The binder covers a patch of β-sheet, with neighbouring loop and helix residues, on a putative protein synthesis inhibitor from Lawsonia intracellularis. All structures and binding outcomes here are computer predictions, not measurements.

Target sequence: MINAISAITPVRPIDPYPQNILTNECIYLCELPRDPSTNTIPETIEEQTQQVMKNIEASLAASGLGFHHVTKVSITLVNPSNYKLVKRIYDHFFLGYNPECRFHAASMLREHSQIEVEVVAVKTNDPM

Starting 63-residue minibinder: MFEIVRVRLVDDPNGEERLLVIVQVGENSYEEYLVPIPAGEPYRVFKKSEIEEAVRRAIEASR

The binder's fourth strand and the residue after it pair with the backbone of target C26, Y28 and C30. Its first strand meets target Y28 and forms salt bridges with target E116, E118 and R110. Mutations always refer to the binder, and the starting design is the initial lead.

Trial 1. What would you expect F46Y to do to binding strength?

Result: Probably weaken it. In the fourth strand, binder F46 hydrogen-bonds to the target Y28 backbone and rests against target C30. Tyrosine keeps the bond but loses the packing, the pose shifts, and binder R44 loses its backbone bond to target C30. A new bond from binder V7 to target E118 appears not to compensate. The added hydroxyl may fit poorly here.

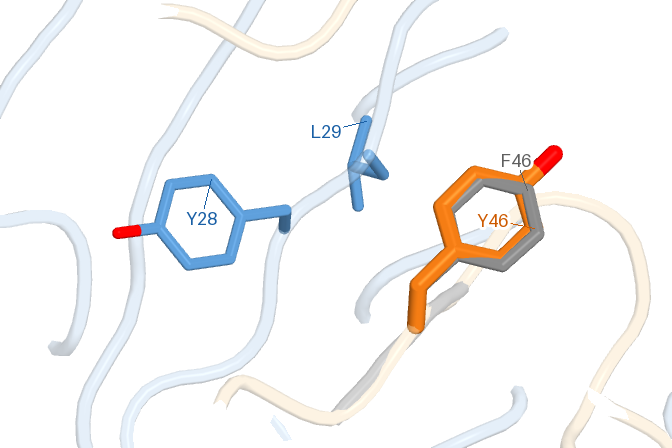
F46Y near target Y28 and L29, with the old side chain gray, the new one orange and target residues blue. These views use one predicted model apiece and draw its polar contacts as dashes; only those that persist from model to model count as bonds in the text.

Trial 2. Is R6N/L9F predicted to hold the target more firmly than the current lead does?

Result: No, far less firmly, with no reliable pose. In the first strand, binder R6 hydrogen-bonds to target T76, lies against H104 and pairs with E118, while binder L9 touches target C30. Asparagine lacks arginine's reach and charge, and phenylalanine adds bulk. Either could be responsible.

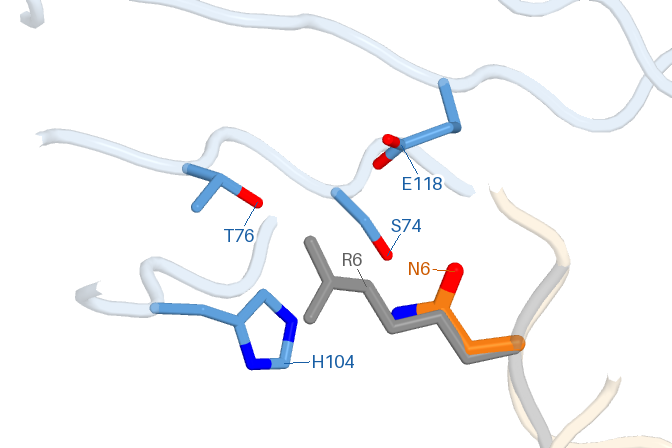
R6N near target S74, T76, H104 and E118.

Trial 3. Should we worry that R6H/K47Y/K48L might harm binding?

Result: Yes, predicted binding falls sharply and the binder cannot be placed with confidence. Histidine is probably too short to replace binder R6's salt bridge. Also replaced are the fourth strand's K47, which touches target E25, and the first helix's K48, which lies against target C26 and Y28. The effects cannot be separated.

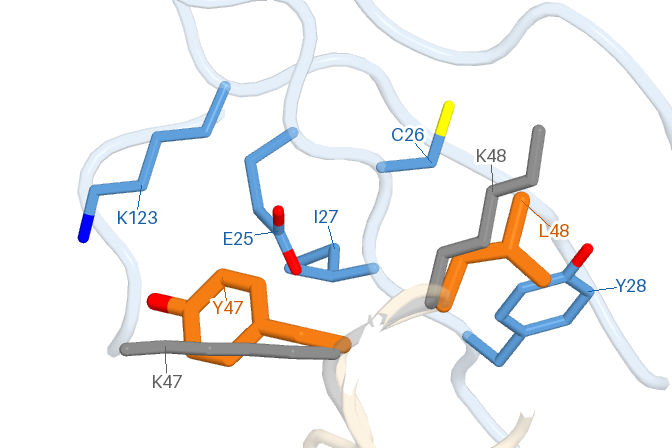
K47Y and K48L near target E25, C26, I27 and Y28.

Trial 4. Compared with the current lead, does P42F/K48G improve predicted binding?

Result: Yes, and it becomes the current lead. Binder loop residue P42 has no stable contact, whereas phenylalanine grazes target S6 and T9. Binder G48 gives up lysine's packing but keeps the backbone bond to target C26 and adds one to target E25. Glycine's flexibility may help, though neither mutation is tested alone.

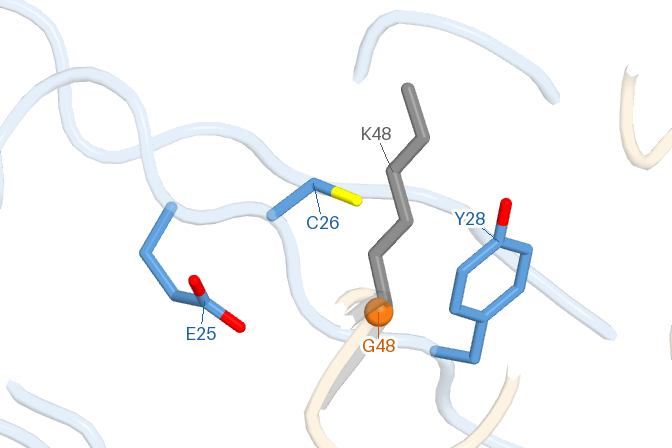
K48G near target E25, C26 and Y28.

Trial 5. Is V7Y/Y43H/R44D tolerated without loss of predicted affinity?

Result: No, the predicted loss is large, and no convincing pose emerges. In the lead, binder V7 rests on target Y28, and the loop residues Y43 and R44 touch target I5 and C30, respectively. Tyrosine might crowd target Y28, or aspartate might repel target E31, but the cause is unresolved.

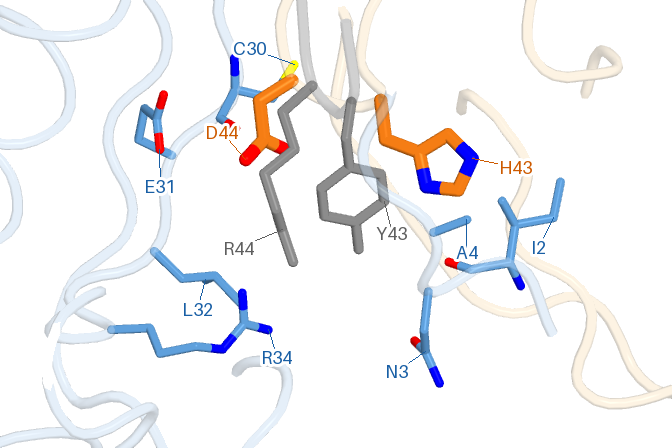
Y43H and R44D near target C30, E31, L32 and R34.

Trial 6. Does F42E/V45I give better predicted affinity than the current lead?

Result: No, poorer. Binder V45, in the fourth strand, sits against target I27 and L29, whereas the longer isoleucine meets L29 and S59. Binder E42 brushes target A62 instead of S6 and T9. Both the altered hydrophobic fit and the charge replacing a ring could cost something.

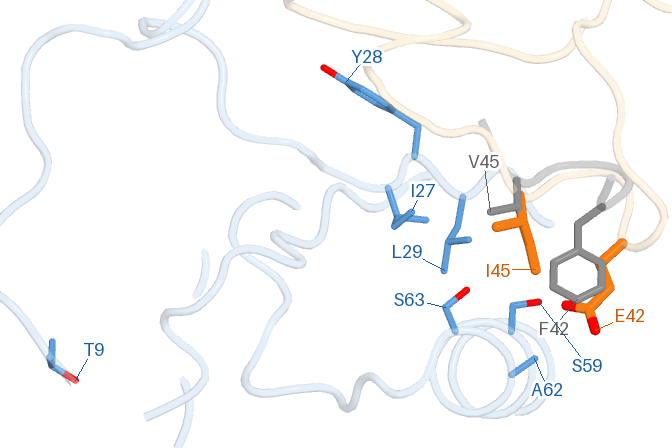
F42E and V45I near target I27, L29, S59 and A62.

Trial 7. How would you expect F46L/S49E to affect binding?

Result: It probably weakens it greatly, leaving the pose uncertain. Leucine removes the ring that binder F46 sets against target C30. Binder S49, in the first helix, hydrogen-bonds to target E25, so glutamate there could bring like charges together. Neither explanation is isolated.

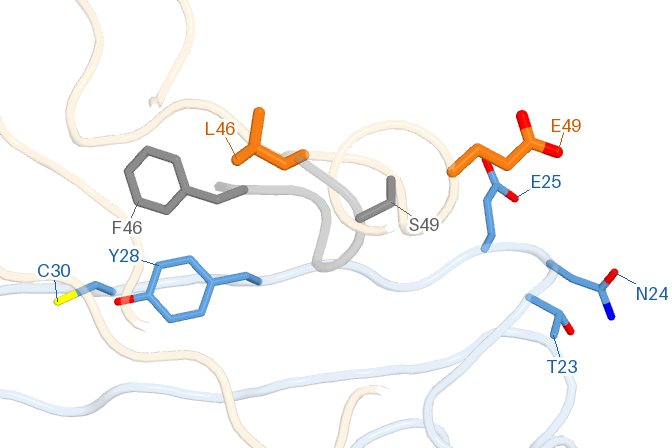
F46L and S49E near target E25, Y28 and C30.

Trial 8. Would R8Q/E41K leave the target more firmly bound in the model?

Result: No, much less firmly, and without a dependable pose. Binder R8, in the first strand, forms a salt bridge with target E116 that neutral glutamine cannot reproduce. Binder loop residue E41 has no lasting contact, making R8Q the likelier cause.

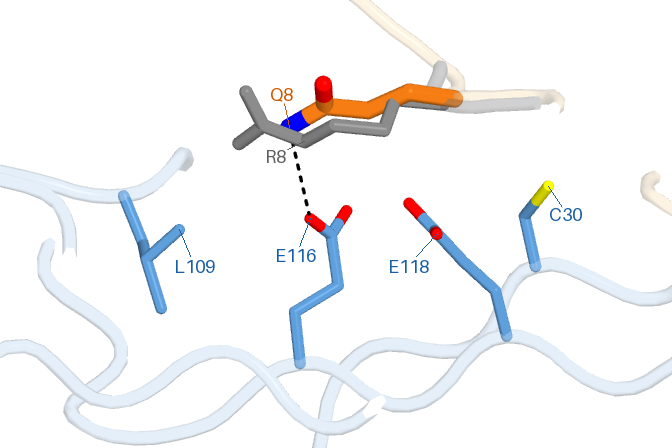
R8Q near target L109, E116 and E118.

Trial 9. Is there reason to fear that L9Y could disrupt binding?

Result: Yes, binding is predicted to worsen greatly, with no credible pose. Binder L9 lies against target R110 in the current lead. This single mutation suggests the site suits leucine better than a large ring, consistent with the earlier variant containing L9F.

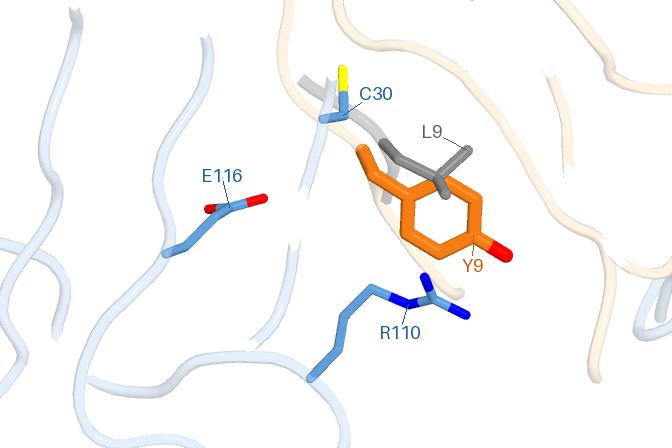
L9Y near target C30, R110 and E116.

Trial 10. Relative to the current lead, does predicted binding improve with E17Q/R44A?

Result: No, it declines, and the pose moves. Binder E17, in the second strand, packs against target R110 and forms a salt bridge with it, while glutamine only skims it. Binder A44 retains the backbone bond to target C30 but loses the packing. Either loss may outweigh removing arginine's positive charge from beside target R34 and R110.

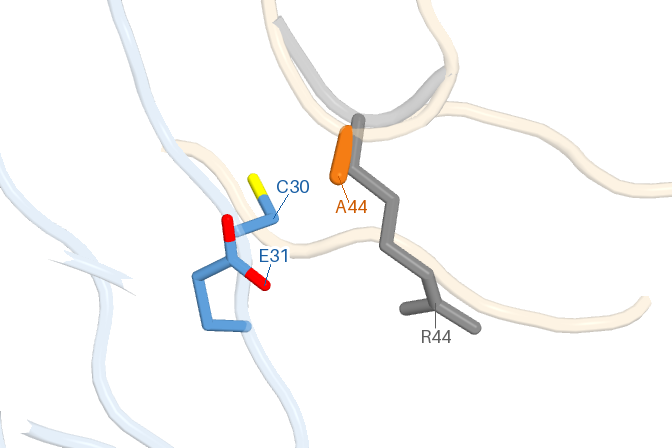
R44A near target C30 and E31.

Trial 11. Can the binder take S29D without losing predicted affinity?

Result: Yes, predicted affinity is about unchanged. Neither serine nor aspartate at this third-strand position makes steady contact with the target, which probably explains the indifference. The current lead keeps serine.

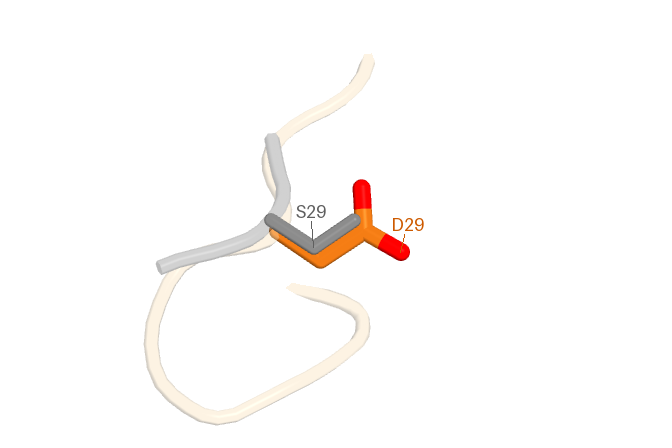
S29D, with no target residue close enough to draw.

Trial 12. Does F42N/G48K have better predicted affinity than the current lead?

Result: No, poorer. Binder N42 loses phenylalanine's light contacts. Restored K48 packs against target C26 and Y28 again but lacks the backbone bond to target E25. As the pose shifts, binder F46 leaves target C30 and binder D11 gains packing on target R110. This supports the F42 and G48 combination without showing which matters more.

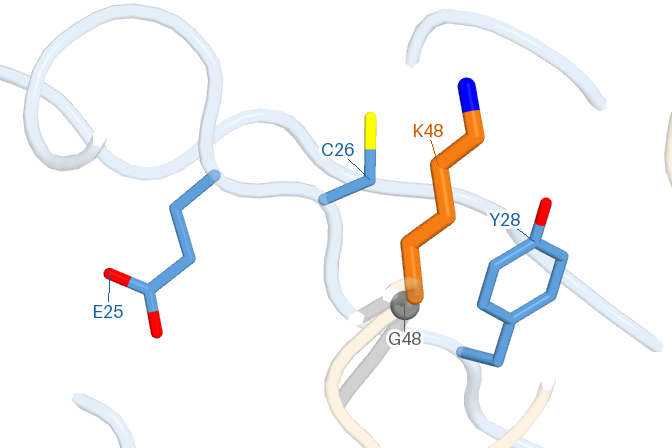
G48K near target E25, C26 and Y28.

Trial 13. What effect, if any, would you expect R44V to have on binding?

Result: Probably a severe weakening, with no trustworthy pose. Binder R44 both packs against target C30 and bonds to its backbone. Valine could in principle keep that bond, as alanine does, so the contacts do not explain the size of the loss.

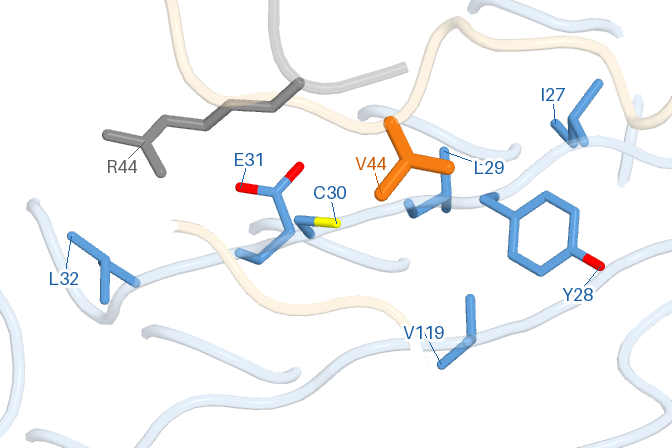
R44V near target L29, C30, E31 and L32.

Trial 14. Is R6L/E41S/S49N expected to grip the target more firmly than the current lead?

Result: No, far less firmly, and its placement is uncertain. Leucine cannot supply binder R6's hydrogen bond to target T76 or salt bridge to E118. Asparagine may disturb binder S49's bonds to target E25, while binder E41 has no regular contact to lose. Every R6 replacement so far fares badly, though always alongside other mutations.

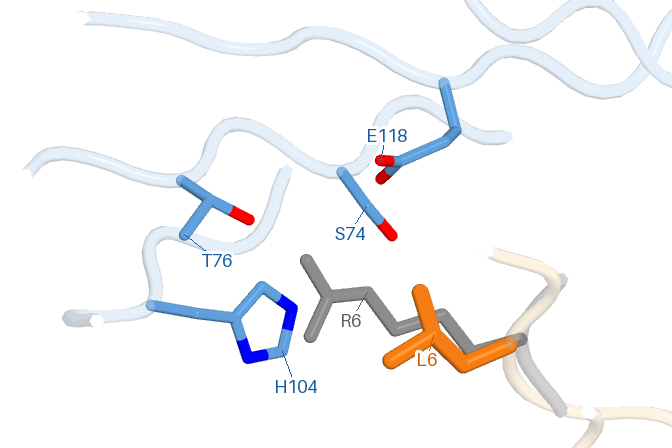
R6L near target S74, T76, H104 and E118.

Trial 15. Should we be concerned that I51V might damage binding?

Result: No, it is predicted to enhance binding and becomes the current lead. Both side chains reach from the first helix to target Y28. With valine the pose shifts, and binder R8 gains packing against target E118. Losing a methyl group may let the binder settle more closely.

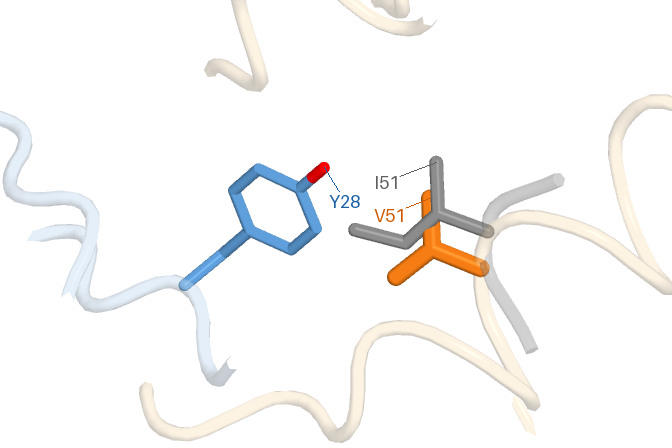
I51V near target Y28.

Trial 16. Against the current lead, does I37V/Y43P/R44T show improved predicted binding?

Result: Yes, and all these loop mutations carry forward. Binder T44 keeps the backbone bond to target C30 and hydrogen-bonds to E31. It gives up arginine's packing on target C30 and L32 and salt bridge to E111, but removes the positive charge near R34 and R110. Its hydroxyl may explain the contrast with similarly shaped valine, although the background differs and the credit is shared.

Binder position 37 makes no steady contact either way, and P43 drops tyrosine's faint touch on target R34. Binder F42 now rests on target A62, while binder S49 loses its backbone bond to target E25.

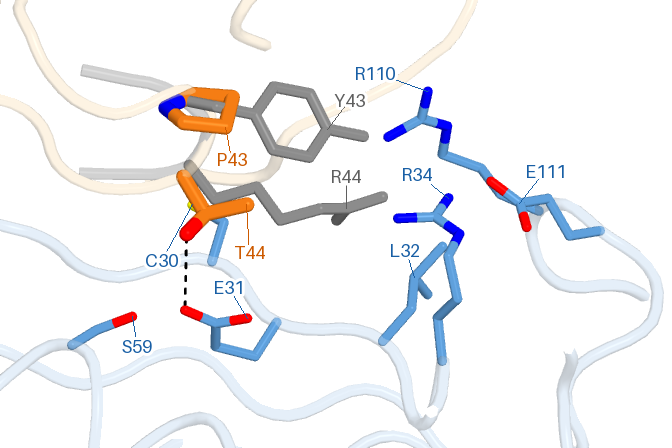
Y43P and R44T near target C30, E31, R34 and R110.

Trial 17. Is L9E/E17D/T44N tolerated with no loss of predicted affinity?

Result: No, predicted affinity drops steeply. The shorter binder D17 loses glutamate's salt bridge to target R110, and N44 loses threonine's contacts with target E31. Binder E9 keeps its packing and adds a backbone bond to target R110. Binder D11 gains packing on that arginine, and binder G48 and S49 gain backbone bonds to target E25. These gains apparently cannot offset the losses, or perhaps the cost of crowding acidic side chains together.

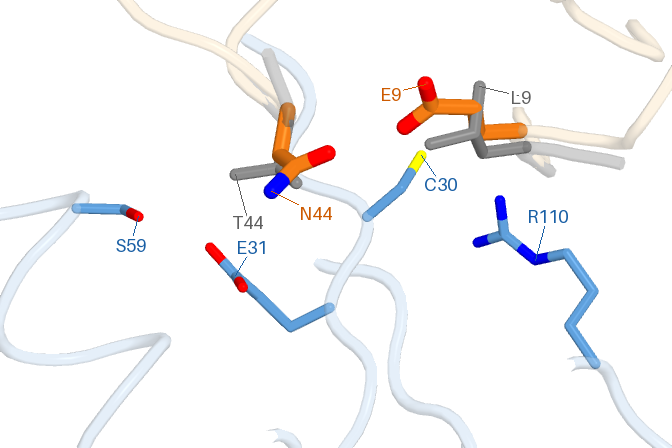
L9E and T44N near target C30, E31 and R110.

The best design comes from trial 16 and carries I37V/P42F/Y43P/R44T/K48G/I51V. It has a confidently modelled interface and far better predicted binding than the start.

Final sequence: MFEIVRVRLVDDPNGEERLLVIVQVGENSYEEYLVPVPAGEFPTVFKGSEVEEAVRRAIEASR

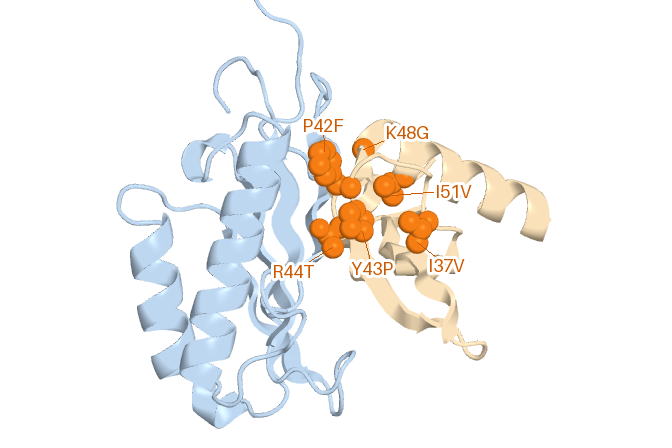
The final complex, with the target pale blue, the binder pale orange and side chains that differ from the start as orange spheres.

The predictions favor backbone pairing from binder positions 44, 46 and 48 to target C30, Y28 and C26. Around it they favor closely fitted hydrophobic side chains: binder I4, V7, F46 and V51 on target Y28, V45 on target I27 and L29, and L9 on target C30 and R110. They also favor long, complementary charges, with binder R6 and R8 facing target E116 and E118, and binder E17, joined by D11, facing target R110. Binder F42, T44 and G48 are favored too, though only in combinations.

The clearest substitutions to avoid are tyrosine at binder position 9 or 46 and valine at 44. Shortening or neutralizing binder R6, R8 or E17 also looks unfavorable, but that evidence comes from variants with several mutations.